# Side-chain preferences at the interface of a minibinder and a CENP-V/GFA protein

A phenylalanine on a surface loop is the landmark of this site on the target, a CENP-V/GFA domain-containing protein from Aspergillaceae. Side chains from three helices of a 66-residue minibinder gather around it.

Target sequence: MSSPSPPSETKPTLTGSCACHHIQYTTSTLPLILNNCHCTTCRKQSGAAYQTWAIFPSSSIVFMHGEADLLVRRSSTFATRTACSRCGSSISMRYDFNPEGVGIAAGTIDSSSGSEVVPRPARHIYLKEKAGWFEVPEDGAERWEGHFDGVREVIQGILGEDK

Starting binder: SDSEIDGLTAEELLRILRERYPEEFIQFFMMIPFGEITEEELAKMLRYLLRRLRAKYGDDDEEEAQ

Backbone model:
């Protein structure tokens, strides 16, 4: 089926774009983790039952087109979100206090870039704000009521206390 | 109870954690999901993180205990 040819040494790990294709980016890594956020802001800004955020090192994201046309908005004291100013696609979220990380709206990752190798979401978070019309599937992801519920386990992992 | 850490603001906690435990700080925020977080929630999480790191590396401050 496919022809054998060596992949380009400069081929990005993933590509992504907004719905109108004006915003285009590449990644040099796979995402570190994915999470499904059910908070009210994420639901309203995406128009979906939840927003899946794919977490990347900021240095791994390169905008190939349209970066100057991102709509940049403060969503809270600490958070900045971006969207395509032409079509409204949610693109990214970043905390002021963690410039090394960026959340990319996982739905913008192009299927043609091999998106099946993207990790499955690890968690559903902020379920206390879940849309009442949506039922969370039995998908193996952890279920957190808010933000703090699973933080102790995360810290245990970082400290090497889970064997 | 722990008067020193409990009295720190989120801004102060962030500064301490980045200066003293930069790798653990980055790992923590790469593994914590994105979403809206209040200053109170952030401070609560950071106090817990700071206590755990001080305990792990033997950097405990006796003025924390009450």
């Amino acid at each position: 089926m496919s022809s054998p040819s060596p992949p380009s040494e400069t081929k990005p790990t993933l590509t992504g774009s907004c719905a109108c294709h004006h915003i285009q980016y590449t990644t040099s890594t796979l995402p570190l983790i994915l999470n499904n956020c059910h908070c009210t802001t994420c639901r309203k800004q995406s128009g979906a039952a939840y927003q899946t955020w794919a977490i990347f090192p900021s240095s791994s994201i390169v905008f190939m087109h349209g970066e100057a046309d991102l709509l940049v908005r403060r969503s809270s004291t600490f958070a900045t979100r971006t969207a395509c100013s032409r079509c409204g696609s949610s693109i990214s979220m970043r905390y002021d206090f963690n410039p090394e990380g960026v959340g990319i709206a996982a739905g913008t990752i192009d299927s043609s870039s091999g998106s099946e190798v993207v990790p499955r979401p690890a968690r559903h978070i902020y379920l206390k704000e879940k849309a009442g019309w949506f039922e969370v599937p039995e998908d193996g992801a952890e279920r957190w009521e808010g933000h703090f519920d699973g933080v102790r386990e995360v810290i245990q992992g970082i400290l090497g206390e889970d064997k | 109870s722990d008067s020193e850490i409990d009295g720190l603001t989120a801004e102060e906690l962030l500064r301490i954690l980045r200066e003293r435990y930069p790798e653990e700080f980055i790992q923590f925020f790469m593994m914590i999901p994105f979403g809206e977080i209040t200053e109170e929630e952030l401070a609560k999480m950071l106090r817990y993180l700071l206590r755990r790191l001080r305990a792990k590396y033997g950097d405990d401050d006796e003025e924390e205990a009450q």

That phenylalanine is target F97. Nearby, the binder loop spanning residues 32 to 37 lies across the target's strands, while binder helices 3 and 4 meet the target helix bearing I155, I158 and L159. All structures and changes in binding described here are computed, not measured. Each variant is built on the best design so far, the incumbent, and compared with it.

## Helix 3 and the central loop

The first mutation, Q27->K, replaces a helix 3 glutamine that rests against target I158. In this variant, predicted recognition of the target is better, and K27 is carried forward. The lysine still meets I158, so its own contacts do not explain the gain. Small adjustments elsewhere may contribute: binder P33 gains a backbone hydrogen bond to target Y95, and binder E41 a salt bridge to target K128.

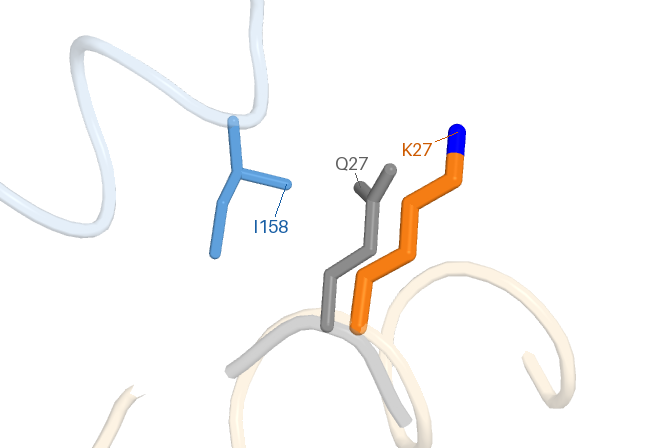
Q27->K beside target I158, with the old side chain in gray, the new one in orange and the target in blue. The close-ups each come from a single predicted structure, whose polar contacts are dashed; some don't hold up in repeat predictions, and the text doesn't count them.

E36->D shortens a loop glutamate that touches target C39 and pairs with target R81. As I read the prediction, this is a non-event for binding, and the incumbent stays. Aspartate keeps the salt bridge and exchanges the C39 contact for hydrogen bonds to target T41 and S75. Either acid seems able to serve this polar patch.

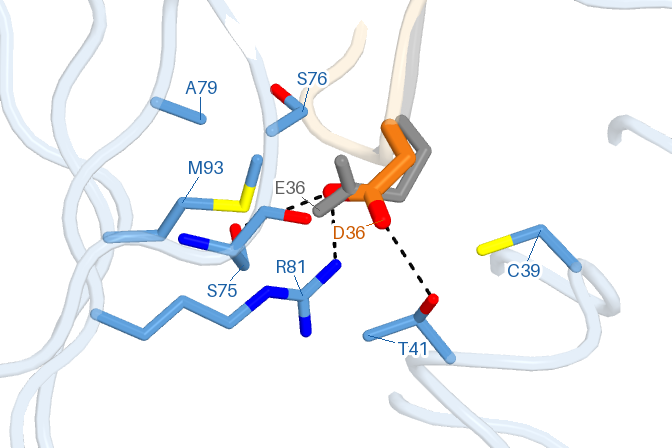
E36->D among target residues including C39, T41, S75 and R81.

E36->M changes the same glutamate, together with I37->V, which trims a side chain lying against target Y95, H147 and F148. Predicted affinity is compromised, and the pair is discarded. Valine keeps the isoleucine's partners, whereas methionine touches target C39 and Y126 but cannot pair with R81. The missing charge is the likelier cause, although neither mutation is tested alone.

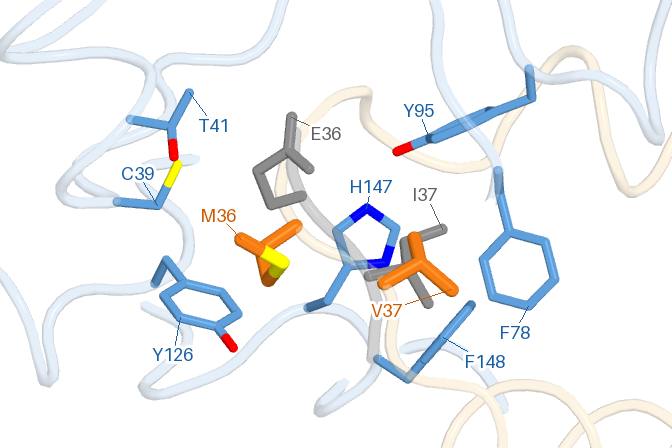
E36->M and I37->V with target C39, Y95, Y126, H147 and F148.

The next variant combines R18->L, F25->Y and F34->V. Binder R18 hydrogen-bonds to the backbone of target F97, binder F25 leans on that same residue, and binder F34 sits among target W53, I55, M93, R94, Y95, V102 and G103. Together the mutations weaken modelled affinity, and none is kept. Leucine has no lasting target contact, tyrosine bonds to the F97 backbone, and valine reaches only W53, I55 and M93. A small branched side chain probably underfills the space occupied by the ring, though the other mutations may share responsibility.

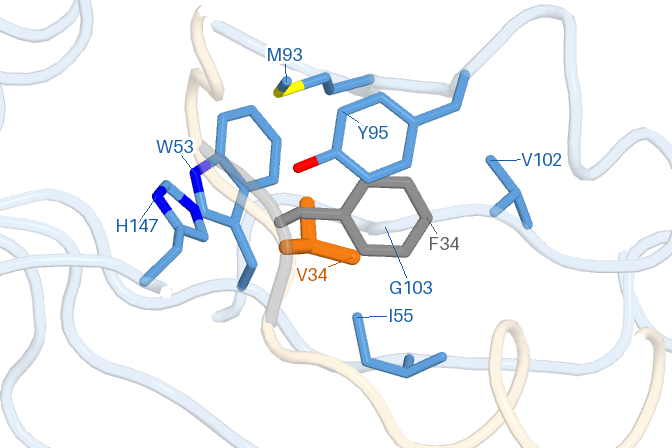
F34->V amid target W53, I55, M93, Y95, V102 and G103.

## The flanking helices

R18->L is now paired with E39->A, altering the arginine bonded to target F97 and a helix 4 glutamate beside target F78. Following these mutations, the modelled complex shows impaired binding, so the incumbent stands. Alanine still touches F78, leucine again finds no stable partner, and the salt bridge from binder E41 to target K128 disappears. The loss could arise at either position.

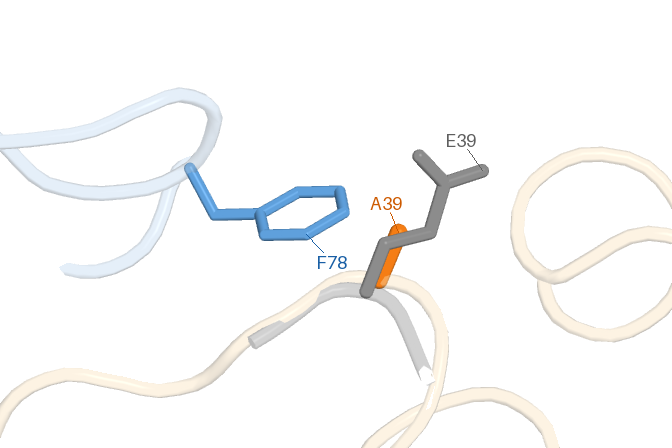
E39->A next to target F78.

M30->I and E39->Y replace a helix 3 methionine that spans target L32, P57 and G101 and the glutamate beside target F78. Predicted recognition in this variant is far poorer, and both are dropped. Tyrosine keeps the F78 contact, but isoleucine retains only L32. The reach of a long, flexible methionine may matter here, although a cost from replacing the glutamate is also possible.

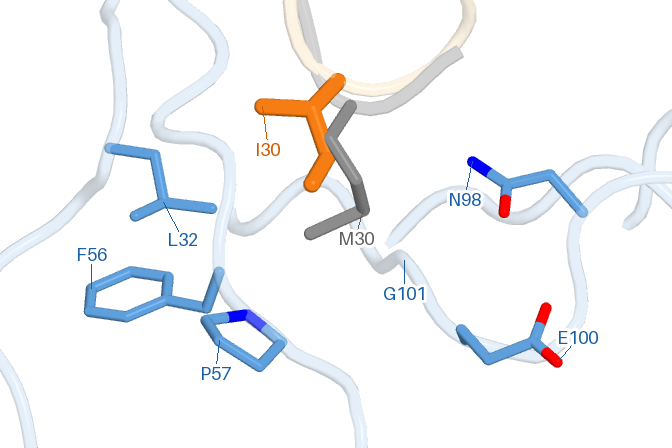
M30->I with target L32, P57, E100 and G101.

R18->N revisits the arginine at target F97, while Y48->L replaces a helix 4 tyrosine lying on target R152 and I155. I take the computed result as neither gain nor loss, and the incumbent remains. Asparagine makes no persistent contact, while leucine keeps both of the tyrosine's partners and adds target F148. Unless opposing effects cancel, neither the arginine's hydrogen bond nor the aromatic ring is essential.

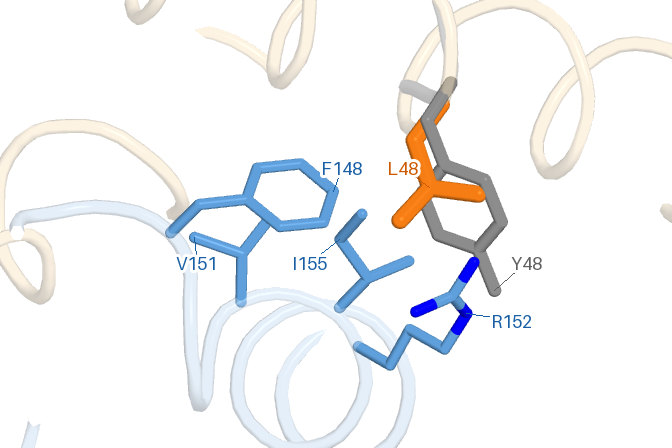
Y48->L against target F148, V151, R152 and I155.

R18->V and Y48->E alter the same two contacts, at target F97 and at target R152 and I155. Expected affinity is essentially unaltered, and neither mutation is adopted. Valine does not engage the target, while glutamate preserves the tyrosine's contacts and forms a salt bridge with R152. Such a pair may barely repay the cost of taking charged groups out of water.

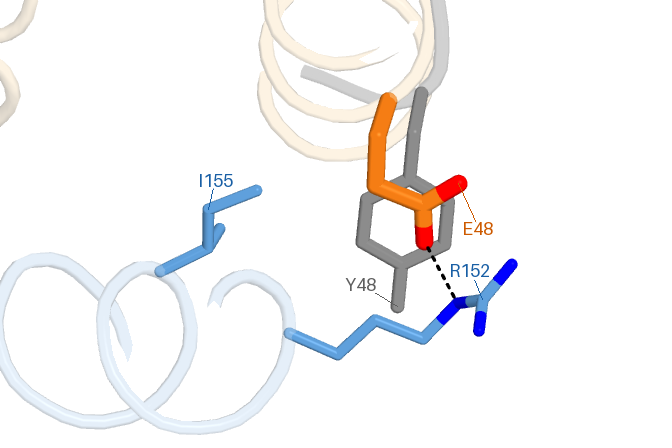
Y48->E facing target R152 and I155.

F25->Y, F28->W and R52->D come together. Binder F25 touches target F97, and binder F28 lies along target V151, I155 and I158. Binder R52 rests on target I155 and L159 while pairing with target E161. These mutations severely compromise predicted affinity and are set aside. Tyrosine again bonds to the F97 backbone, and tryptophan keeps its predecessor's partners, but aspartate trades all of the arginine's contacts for a hydrogen bond to target Q156. Binder M31 also loses its backbone bond to target R123. Reversing a charge near E161 is a plausible cause, though the bulkier ring or the added hydroxyl could contribute.

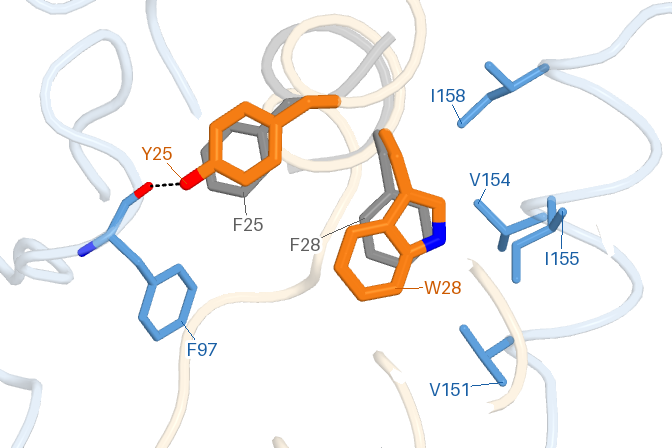
F28->W and F25->Y with target F97, V151, V154, I155 and I158.

## The central loop and its neighbours

I37->Q puts a polar side chain where isoleucine meets target Y95, H147 and F148. After this mutation, the complex shows about the same computed binding, and isoleucine stays. Glutamine holds those contacts and adds a hydrogen bond to Y95, suggesting that the position need not be strictly hydrophobic.

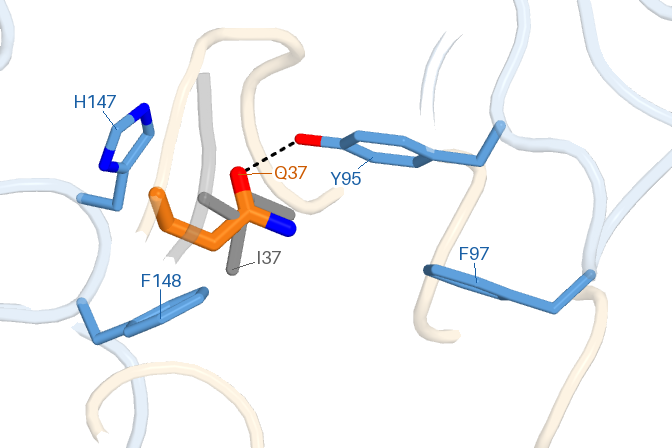
I37->Q among target Y95, F97, H147 and F148.

L8->M, I32->M and K56->H are spread along the binder. Residue 8 has no regular target partner, residue 32 touches target F148, and residue 56 lies against target L159 and bonds to its backbone. In this variant, modelled recognition is better, and all three mutations join the incumbent. Binder M32 now reaches target W144, V151 and V154, while binder H56 stays on L159 and hydrogen-bonds to target E161. Binder M8 remains unengaged. Fuller hydrophobic packing at 32 and the new bond at 56 are both credible explanations, and they cannot be separated.

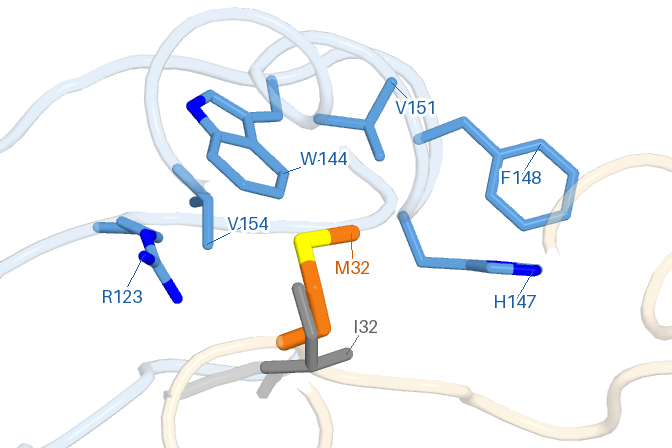
I32->M with target W144, F148, V151 and V154.

E36->Q is combined with L42->M and Y57->F. In the new incumbent, the glutamate bonds to target T41 and touches target S76, the leucine meets target F78 and F97, and the tyrosine rests on target L159. I read the prediction as a loss for binding, and nothing is retained. Methionine and phenylalanine keep their predecessors' partners, while glutamine keeps the T41 bond, leaves S76 and gains a backbone bond to target Y126. As with E36->M, a loss accompanies removal of the acid, but this incumbent shows no salt bridge there, so the explanation is tentative.

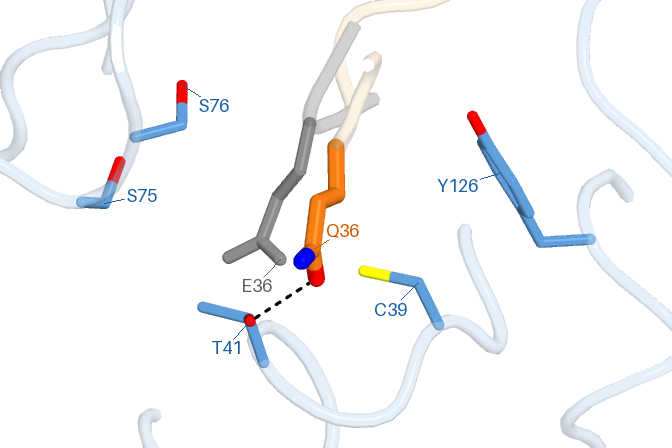
E36->Q near target T41, S75, S76 and Y126.

F29->L removes a helix 3 ring from a residue that contacts target F97 and N98 and makes a backbone hydrogen bond to the latter. Predicted affinity falls in the same class as before, so the incumbent is kept. Leucine loses the bond but touches both residues, and its nonpolar surface is apparently sufficient.

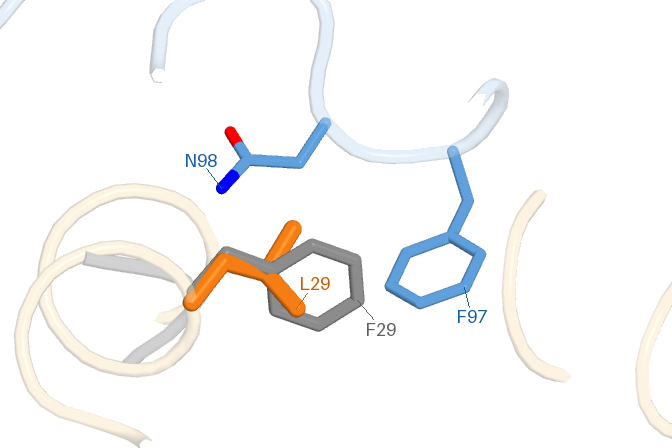
F29->L beside target F97 and N98.

G35->S and E36->D change adjacent loop residues: a glycine whose backbone bonds to target Y95, and the glutamate at target T41 and S76. The pair boosts computed affinity and is carried forward. Serine preserves the backbone bond, touches target Y126 and hydrogen-bonds to target H147. Aspartate bonds to target T41 and S75 and forms a salt bridge with target R81. Because E36->D alone made little difference on an earlier incumbent, the gain plausibly comes from serine or from the two working together.

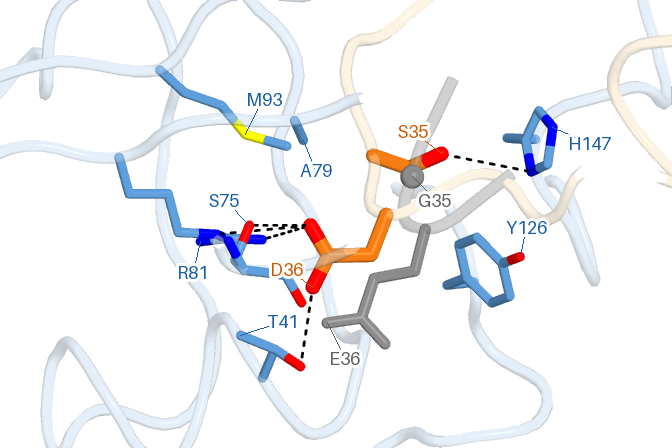
G35->S and E36->D among target T41, S75, R81, Y126 and H147.

## The helical contacts and the tail

F29->L returns on this incumbent, where the ring touches target Y95 as well as F97 and N98. Following the mutation, modelled binding is effectively unchanged, and phenylalanine remains. Leucine gives up Y95, and binder F25 loses its contacts with F97 and N98, which suggests that these particular contacts contribute little.

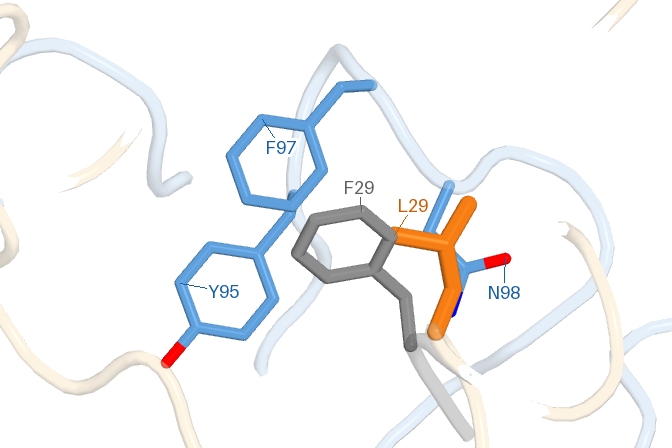
F29->L with target Y95, F97 and N98.

L53->V shortens a helix 4 leucine that rests on target L159. Recognition is predicted to be poorer in this variant, and leucine is retained. Valine only grazes L159. Its shorter reach probably loosens the packing, and its branching near the backbone is also less suited to a helix.

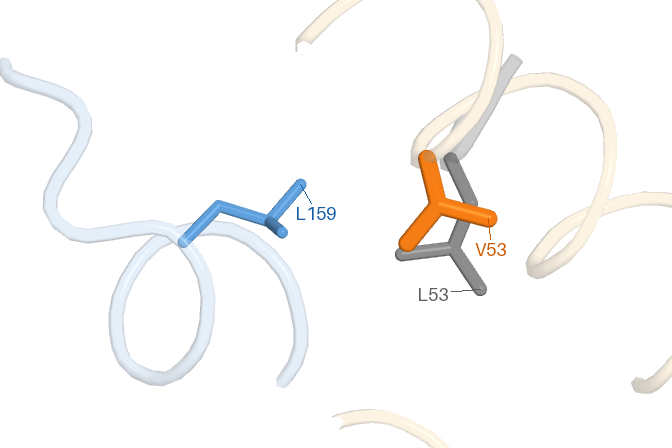
L53->V opposite target L159.

A65->L enlarges a tail residue with no sustained target contact. To my eye, the calculation shows no real effect on binding, and the incumbent is unchanged. Leucine finds no steady partner either, as expected for a position outside the interface.

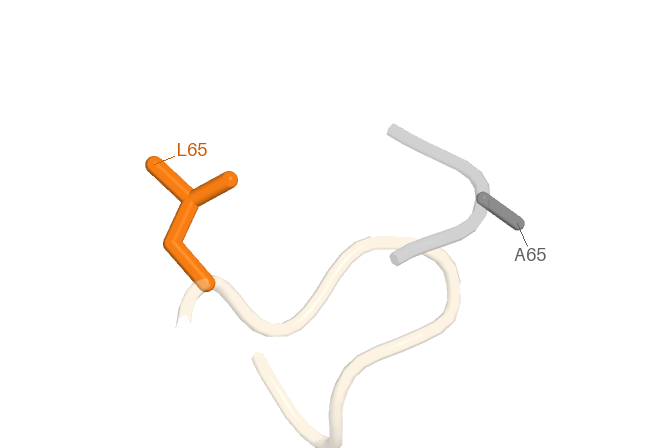
A65->L, with the old binder laid onto the new pose and no target residue near enough to draw.

## The interface as a whole

The best design carries L8->M, Q27->K, I32->M, G35->S, E36->D and K56->H. Its predicted binding is far better than that of the starting binder, and its interface is modelled with confidence.

Final binder: SDSEIDGMTAEELLRILRERYPEEFIKFFMMMPFSDITEEELAKMLRYLLRRLRAHYGDDDEEEAQ

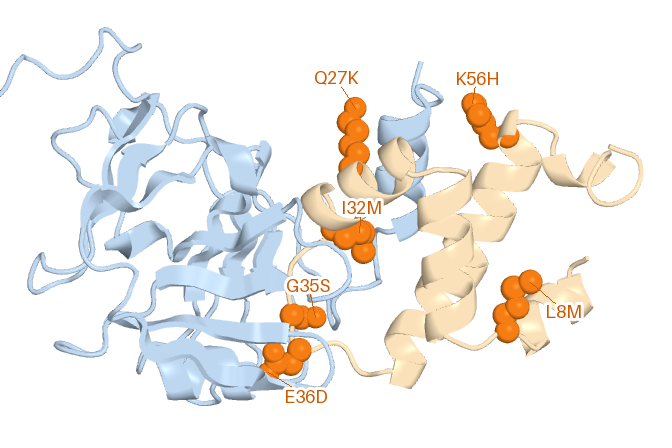
The whole final complex, with the target in pale blue, the binder in pale orange and side chains that differ from the start as orange spheres.

The predictions favor a central loop that combines hydrophobic bulk with well-placed polar groups. In the best design, binder F34 covers the target strands around I55, M93 and Y95, and binder M32 reaches target W144, V151 and V154. A serine at 35 bonds to target H147, and an acid at 36 faces target T41, S75 and R81. On the binder's helices, the favored set includes K27 and F28 near target I158, M30 against target L32 and P57, L53 on target L159, and R52 and H56 toward target E161.

Only the preferences for K27 and L53 rest on single mutations, and the others are inferred from combinations. Binder positions 29, 37 and 65 tolerate the single substitutions tried, and 18 and 48 accept some paired changes, so an extra polar contact does not by itself promise a gain. The predictions argue against short, branched side chains at binder positions 30, 34 and 53, against removing the acid at 36 or possibly 39, and against reversing the charge at 52.